A surface that mixes greasy side chains with charged ones poses a double problem: a binder must cover the first kind without leaving the second stripped of water and short of partners. Such a site, spread over helices and loops, was presented by an HTH merR-type domain-containing protein from Bilophila, possibly represented here by just one domain. The binder was a nanobody. All structures and effects on binding were a model's plausible estimates, and none was measured.

Target sequence: MNARTYRGYTLSEAQSELQVWKAAKRYAAVGKSYTVGTRSLTRYDLGEINREIAFFSDIVDTLGGASRGPVRVQGVVIR

Starting nanobody: QVQLVESGGGLVQAGGSLRLSCAASESIDDFINVGWFRQAPGPEREFVATIVIVFGLTYYRNSVKGRFTISRDNAKNTVYLQMNNMKPEDTAVYYCAASLDLRFLKAEYYDYWGQGTQVTVSS

Here is the predicted structure of the unmutated complex.
């Protein structure tokens, strides 16, 4: 098992991906279909977004949780 | 046909600066991610930086944070990588890449690639 990575990501990498997927969820939660040029961000449904959030949240908790113990507040605040 | 053309590479002394440009044949707003990878001799292409276009968010490889800045020109189909305080380990071929994927950390997520521009940092 590689030190400082879990499932192929470092803590910093997983935090970065998680931020993007949470941004996607905020846009989806307000019911917007977002256009990228001539394309719609609706390529990802809410279920896929939530699965990616769960995936990267697990990595962040795993790599970052050793110093905090079983406290859920910081993970919940990230949203 | 999407084409990406890099420019601005060259030789720079350690501690110096270069600005790379990536000109796209389509509007930058047609992509989810536009970013930069680099490849030193031997290793795989490694992530350097990206703009998540739809959200205006920027992300950087840890080793370049604080030294490199990715930006876009609102009036042009161009993305820039400003590289300051350059180090010999920044020596690589730099590639512009664009994708229709929210995932951005691996080269496999990018569908469009430039030909690359050589950056060499002398000590």
């Amino acid at each position: 098992m590689n030190a400082r990575t879990y499932r192929g990501y470092t803590l910093s990498e997983a935090q970065s991906e998680l931020q993007v997927w949470k941004a996607a969820k905020r846009y989806a939660a307000v019911g917007k279909s977002y256009t990228v040029g001539t394309r719609s961000l609706t390529r990802y449904d809410l279920g896929e977004i939530n699965r990616e959030i769960a995936f990267f949240s697990d990595i962040v908790d795993t790599l970052g949780g050793a110093s905090r113990g079983p406290v859920r507040v910081q993970g919940v605040v990230i949203r | 046909q999407v084409q990406l053309v890099e420019s601005g590479g060259g030789l720079v002394q350690a501690g110096g600066s270069l600005r790379l440009s990536c000109a796209a044949s389509e509007s930058i707003d047609d992509f989810i991610n536009v970013g930069w990878f680099r490849q030193a001799p031997g290793p795989e292409r490694e992530f350097v930086a990206t703009i998540v276009i739809v959200f205006g968010l920027t992300y950087y490889r840890n080793s370049v944070k604080g030294r490199f800045t990715i930006s876009r020109d609102n009036a042009k189909n161009t993305v820039y990588l400003q590289m300051n305080n350059m180090k010999p380990e920044d020596t690589a071929v730099y590639y512009c890449a664009a994708s229709l994927d929210l995932r951005f950390l691996k080269a496999e997520y990018y569908d469009y690639w430039g030909q690359g521009t050589q950056v060499t940092v002398s000590s």

Residues are numbered sequentially along each chain, with no antibody numbering scheme. Every mutation was in the binder, and each variant was compared with the parent sequence, meaning the best design up to that point.

The first variant combined D29Y and L105S. In the binder's CDR1 loop, Asp29 had grazed target Val36 and Gly37, while in CDR3, Leu105 had lain against target Tyr9, Glu13 and Glu17. The variant was predicted to bind far more strongly and became the parent sequence. Tyr29 added no contact, but Ser105 hydrogen-bonded to Glu17 through both side chain and backbone. Binder Arg103 also gained a salt bridge to target Glu52, and binder Lys106 a hydrogen bond to the backbone of target Gly8. A small hydroxyl group probably suited the glutamates better than leucine did, although neither mutation was tested alone.

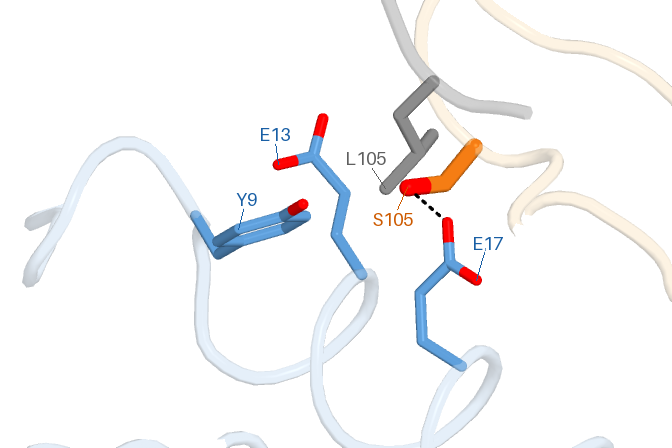
L105S beside target Tyr9, Glu13 and Glu17, with the old side chain gray, the new one orange and target residues blue. In every panel, a dashed line is a polar contact in that particular model; the discussion ignores those that don't recur across predictions.

D101R and F104S came next, both in CDR3. Asp101 had brushed target Tyr44, and Phe104 had covered target Ser16, Glu17 and Val20. Predicted affinity worsened sharply. The binder shifted, Arg101 found no steady partner, and Ser104 hydrogen-bonded to Glu17 without replacing the ring's packing. Uncovering Val20 was a plausible cost, though the arginine may have contributed.

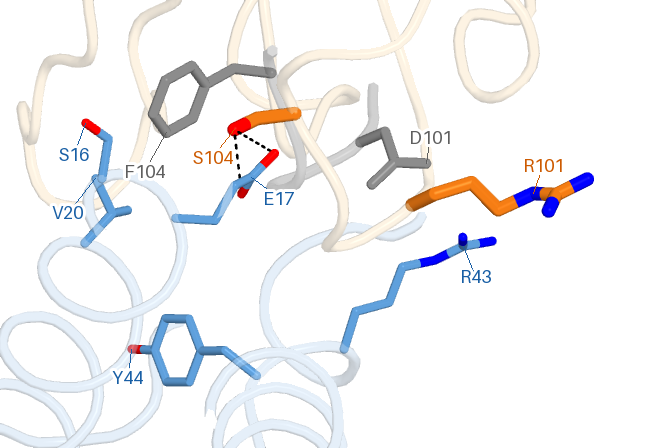
F104S and D101R with target Ser16, Glu17, Val20, Arg43 and Tyr44.

L102D and R103G changed the middle of CDR3. Leu102 had nestled among target Val20, Trp21, Leu41 and Tyr44, while Arg103 had rested on target Trp21 and Phe56 and paired with Glu52. With both mutations in place, expected affinity was far lower. The model could not place the binder reliably. Putting a carboxylate in a greasy hollow and deleting a salt bridge could each have been damaging.

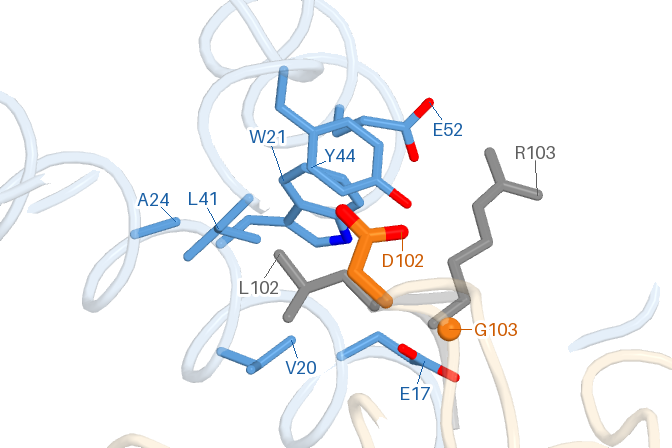
L102D and R103G laid onto the parent's pose, near target Val20, Trp21, Leu41, Tyr44 and Glu52.

Another variant carried I32L and S105R. Ile32, in CDR1, had only skimmed target Tyr44, and Ser105 had hydrogen-bonded to target Glu17. In the prediction, the pair appeared to compromise binding severely. Leu32 reached target Ser40, and Arg105 formed a salt bridge with target Glu13, but the serine's bonds vanished, as did the binder's links from Arg103 to target Glu52 and from Lys106 to target Gly8. The long arginine may have unsettled its loop.

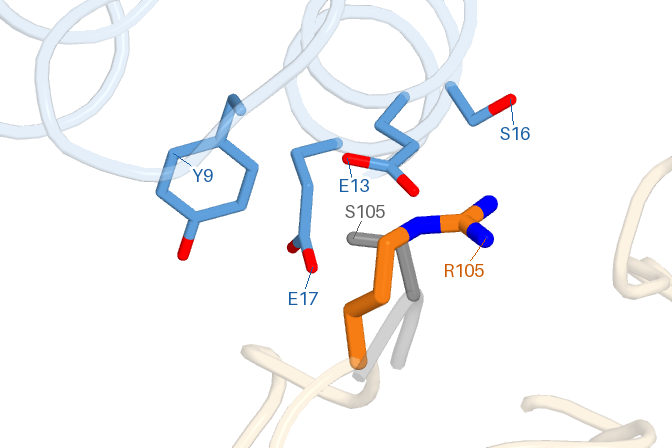
S105R with target Tyr9, Glu13, Ser16 and Glu17.

Y59W and L102V altered CDR2's Tyr59, which had leaned on target Gln19 and Val20, and Leu102 in its hydrophobic hollow. This variant was modelled as a much weaker binder than the parent sequence. No trustworthy arrangement of the complex emerged. Valine may have been too short for the hollow, or tryptophan too bulky against the helix.

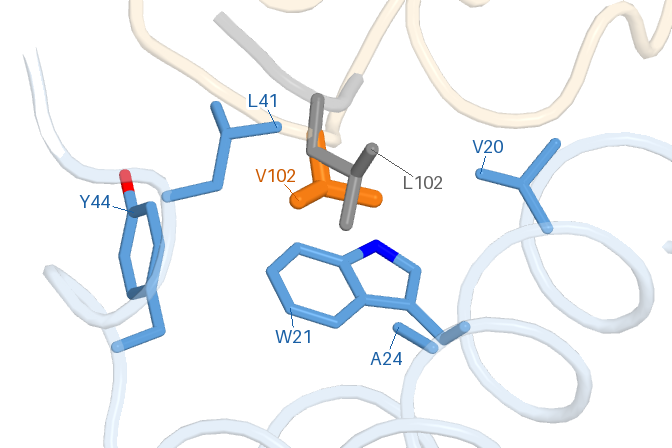
L102V with target Val20, Trp21, Ala24, Leu41 and Tyr44.

F31I replaced a CDR1 phenylalanine that had made no lasting contact with the target. Computed affinity was roughly maintained, and the parent sequence stayed. Ile31 made no steady contact either, which probably explained the indifference.

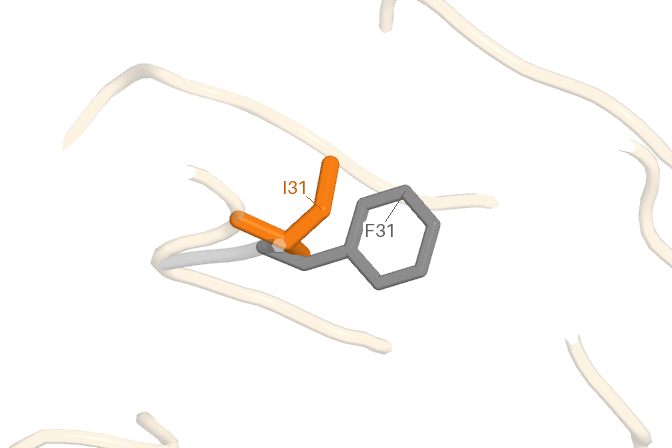
F31I, with no target residue near enough to draw.

F55V was paired with K106R. Binder Phe55, in CDR2, had spanned target Ala23, Ala24, Tyr27 and Leu41. Lys106 had touched target Gly8 and Tyr9 and formed a salt bridge with Glu13. Once both were changed, predicted affinity was lower. Val55 reached only Tyr27, and Arg106 kept the Gly8 and Tyr9 contacts but lost the salt bridge. A valine seemed too small for so broad a patch, though the blame could not be divided.

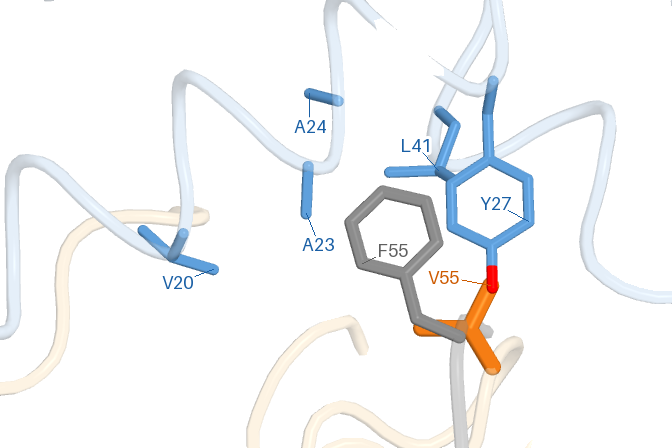
F55V with target Val20, Ala23, Ala24, Tyr27 and Leu41.

F104Y added one hydroxyl to the ring that covered target Ser16, Glu17 and Val20. According to the model, it compromised binding badly. Tyr104 kept those contacts and even gained a hydrogen bond to the Ser16 backbone, while binder Tyr59 slipped off target Gln19. The contacts did not explain so large a loss. Perhaps the hydroxyl was crowded or costly to take out of water.

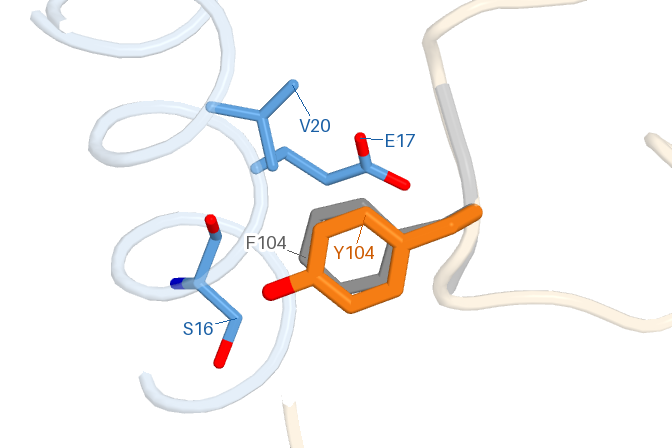
F104Y with target Ser16, Glu17 and Val20.

D30W was tried with S105R. Asp30, in CDR1, had lightly touched target Val36, Gly37 and Arg39, and Ser105 had been bonded to target Glu17. The variant came out as a weaker predicted binder. Trp30 merely brushed target Ser40. Arg105 paired with Glu17 this time, but binder Phe104 lost its backbone bond to that residue, and binder Lys106 again let go of target Gly8. Both arginine variants thus suggested that a salt bridge here came at the neighbors' expense.

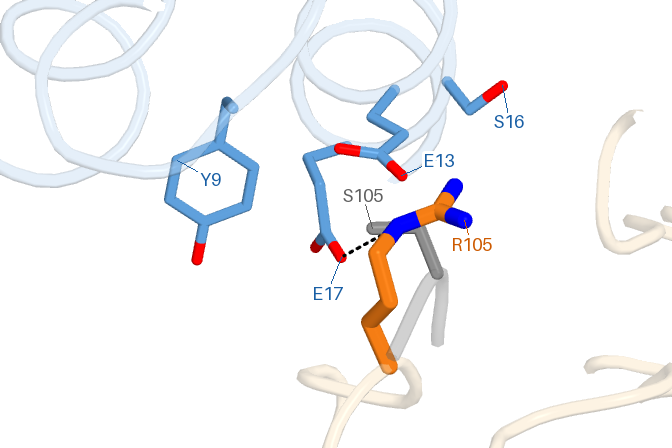
S105R near target Tyr9, Glu13, Ser16 and Glu17.

L57M and F104I changed CDR2's Leu57, which had just reached target Ala23, and the ring over target Ser16, Glu17 and Val20. Modelled affinity held about steady, so neither was kept. Met57 settled against Ala23, while Ile104 still covered Ser16 and Val20 and kept the backbone bond to Glu17. Unless the methionine masked a loss, position 104 seemed to need a nonpolar side chain more than an aromatic one.

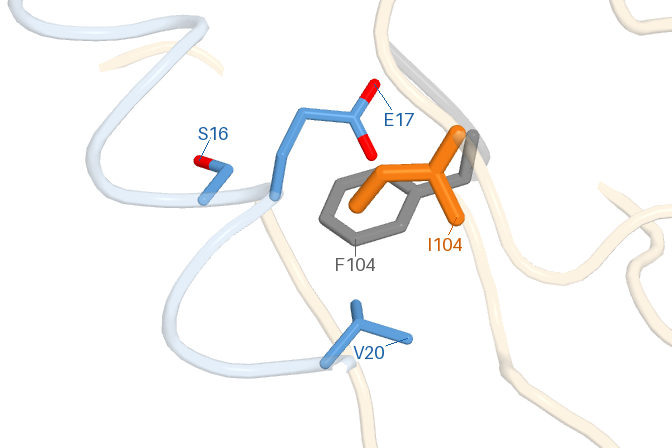
F104I with target Ser16, Glu17 and Val20.

I32L was then made alone, at the residue that had skimmed target Tyr44. With it in the sequence, expected affinity was higher, and the variant became the parent sequence. Leu32 lay against target Ser40, Leu41 and Tyr44, probably because branching farther from the backbone improved its reach. This also pointed to S105R as the liability in their earlier pairing.

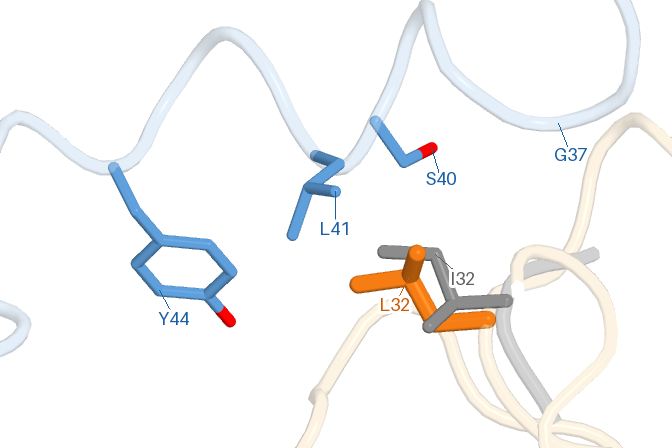
I32L with target Gly37, Ser40, Leu41 and Tyr44.

I53L made the same swap in CDR2, where Ile53 had had no steady target partner. It appeared neutral in the prediction and was not retained. Leu53 likewise stayed out of contact, so its shape presumably mattered little in this setting.

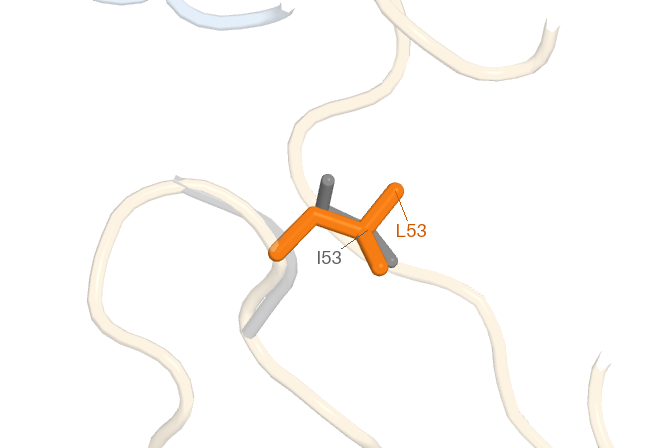
I53L, with no target residue within drawing range.

L57F enlarged the residue that had just reached target Ala23. The result was a predicted binder comparable to the parent sequence, which remained in place. Phe57 rested on Ala23, as methionine had, but a lone methyl group at the rim probably offered little to bury.

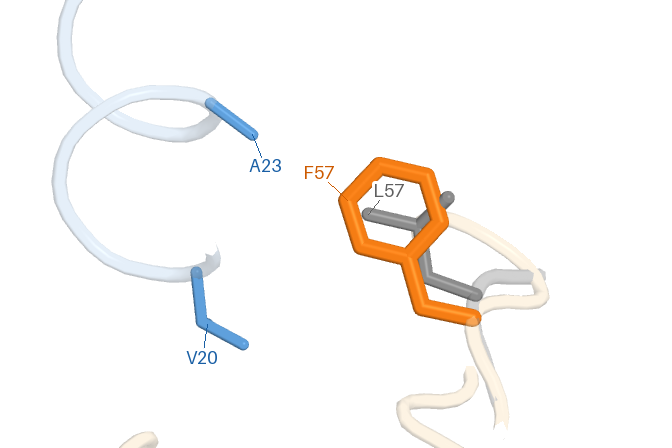
L57F with target Val20 and Ala23.

D101S was combined with K106W. Asp101 had brushed target Tyr44, while Lys106 had bonded to the target's Gly8 backbone, lain on Tyr9 and paired with Glu13. Predicted affinity improved, and both mutations were carried forward. Ser101 only grazed target Arg43 and Tyr44. Trp106 gave up the salt bridge and lay against Gly8 and Tyr9, and binder Arg103 gained contact with target Phe55. A broad ring may have served this loop better than an exposed ion pair, but shedding the aspartate could also have helped.

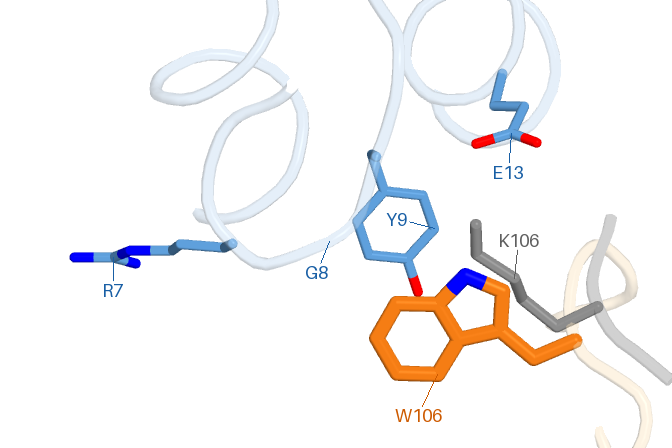
K106W with target Arg7, Gly8, Tyr9 and Glu13.

F55R and F104K replaced binder Phe55, on target Ala23, Ala24, Tyr27 and Leu41, and binder Phe104, on target Ser16, Glu17 and Val20. With these two, computed affinity was much lower. The model found no dependable binding position. Both mutations put charge where a ring had covered nonpolar surface, probably at a cost that nearby Glu17 could not repay.

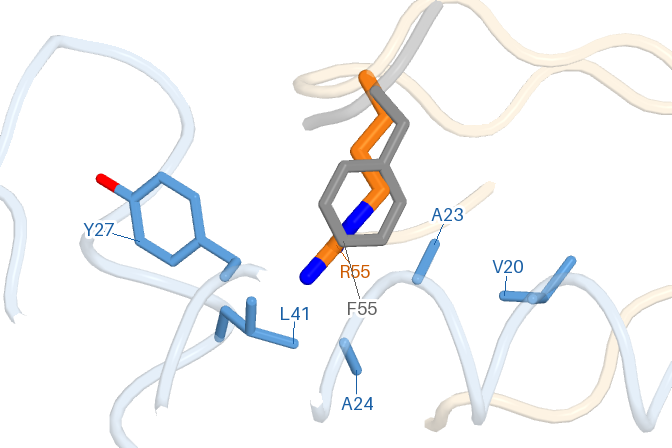
F55R laid onto the parent's pose, with target Val20, Ala23, Ala24, Tyr27 and Leu41.

V34M, in CDR1, was tried with I53L. Neither old residue had touched the target steadily. By the model's estimate, the pair boosted binding, and it entered the parent sequence. Met34 remained out of contact, but Leu53 now met target Val36. Binder Tyr29 gained packing on target Thr35 and a backbone-to-backbone hydrogen bond with target Gly37, which binder Leu32 also reached. Since I53L had been neutral alone in an earlier parent, Met34 may have repositioned the loops from within, by itself or together with the leucine.

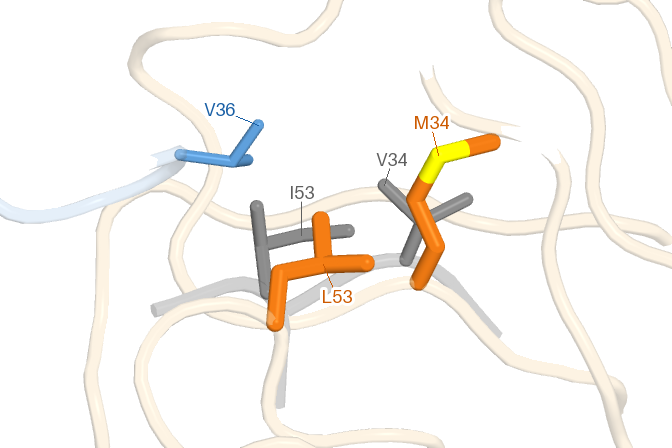
I53L and V34M with target Val36.

V52I added a carbon to binder Val52, which had rested on target Val20 from CDR2. The variant was predicted to bind more weakly. Ile52 still touched Val20, but binder Ser105 lost target Tyr9, and binder Trp106 lost a hydrogen bond to the target's Gly8 backbone that it had formed in the parent. Extra bulk may have nudged CDR3 out of place.

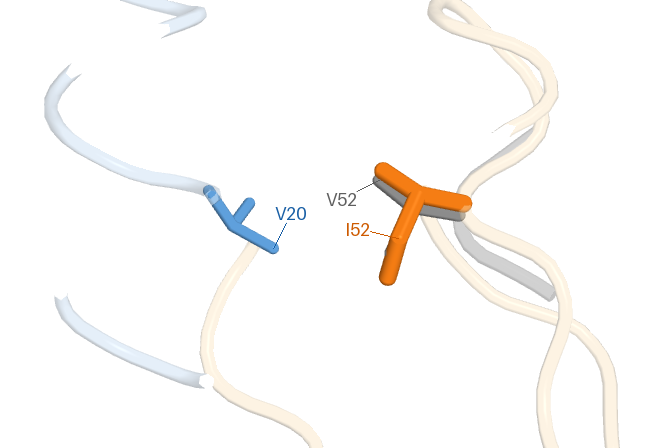
V52I with target Val20.

Y59N came with S101F. Tyr59 had covered target Ser16 and Val20 and hydrogen-bonded to Gln19, while Ser101 had grazed target Tyr44. Modelled affinity worsened. Asn59 scarcely reached the helix, Phe101 added no packing, and binder Leu102 lost target Leu41. The missing tyrosine seemed the simpler explanation, although neither mutation was isolated.

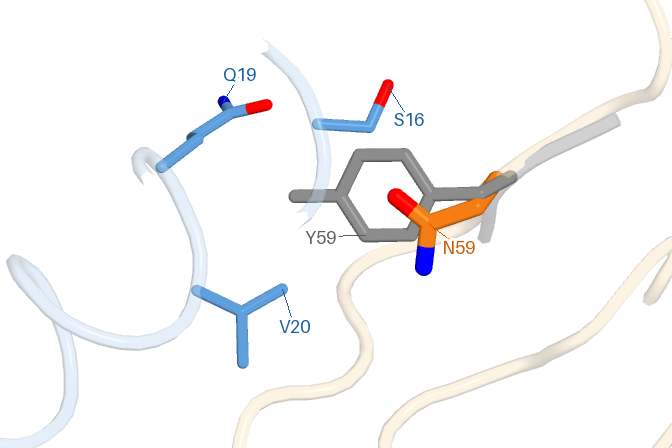
Y59N with target Ser16, Gln19 and Val20.

F31Y and L32Y changed Phe31, by now brushing target Val36 and Gly37, and Leu32, which had lain against target Gly37, Ser40 and Leu41. With both tyrosines present, expected affinity was lower. Tyr31 grazed target Arg39, and Tyr32 moved onto target Arg39, Arg43 and Tyr44, hydrogen-bonding to the Ser40 backbone. Meanwhile binder Tyr29 lost its backbone bond to Gly37, and binder Asp30 lost a salt bridge it had made with Arg39. The larger residues probably disturbed the fit of CDR1.

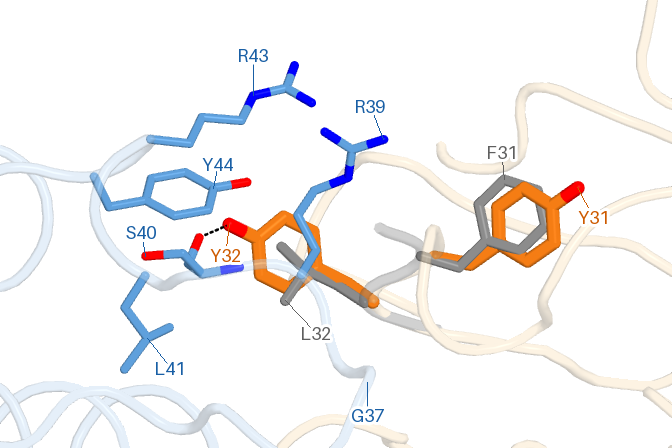
L32Y and F31Y with target Gly37, Arg39, Ser40, Leu41, Arg43 and Tyr44.

The best design overall carried D29Y, I32L, V34M, I53L, D101S, L105S and K106W. It was predicted to bind far better than the starting nanobody, with a confidently modelled interface.

Final sequence: QVQLVESGGGLVQAGGSLRLSCAASESIYDFLNMGWFRQAPGPEREFVATIVLVFGLTYYRNSVKGRFTISRDNAKNTVYLQMNNMKPEDTAVYYCAASLSLRFSWAEYYDYWGQGTQVTVSS

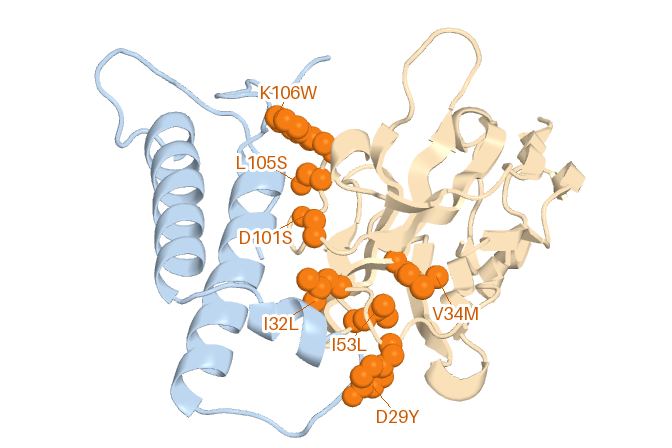
The whole final complex, with the target pale blue, the binder pale orange and the side chains that differ from the start as orange spheres.

The predictions favored a nonpolar core on this target: binder Leu102 among target Val20, Trp21, Leu41 and Tyr44, binder Phe55 across target Ala23, Ala24 and Tyr27, and binder Val52, Tyr59 and Phe104 around target Val20. Isoleucine appeared tolerable at binder position 104. Beside this core, the favored designs had binder Arg103 paired with target Glu52, a small hydrogen-bonding serine at 105 for target Glu17, and tryptophan at 106 against target Gly8 and Tyr9. They held the target's stretch from Thr35 to Leu41 with binder Tyr29, Asp30, Leu32 and Leu53, perhaps supported by Met34.

The predictions argued against a hydroxyl at binder position 104, extra bulk at 52 and arginine at 105. Less certainly, because the mutations came in pairs, they disfavored charged or smaller residues at 55 and 102, lysine at 104, replacing Tyr59, and tyrosine at 32. A new hydrogen bond or salt bridge was no guarantee of better predicted binding, especially when neighboring contacts were lost with it.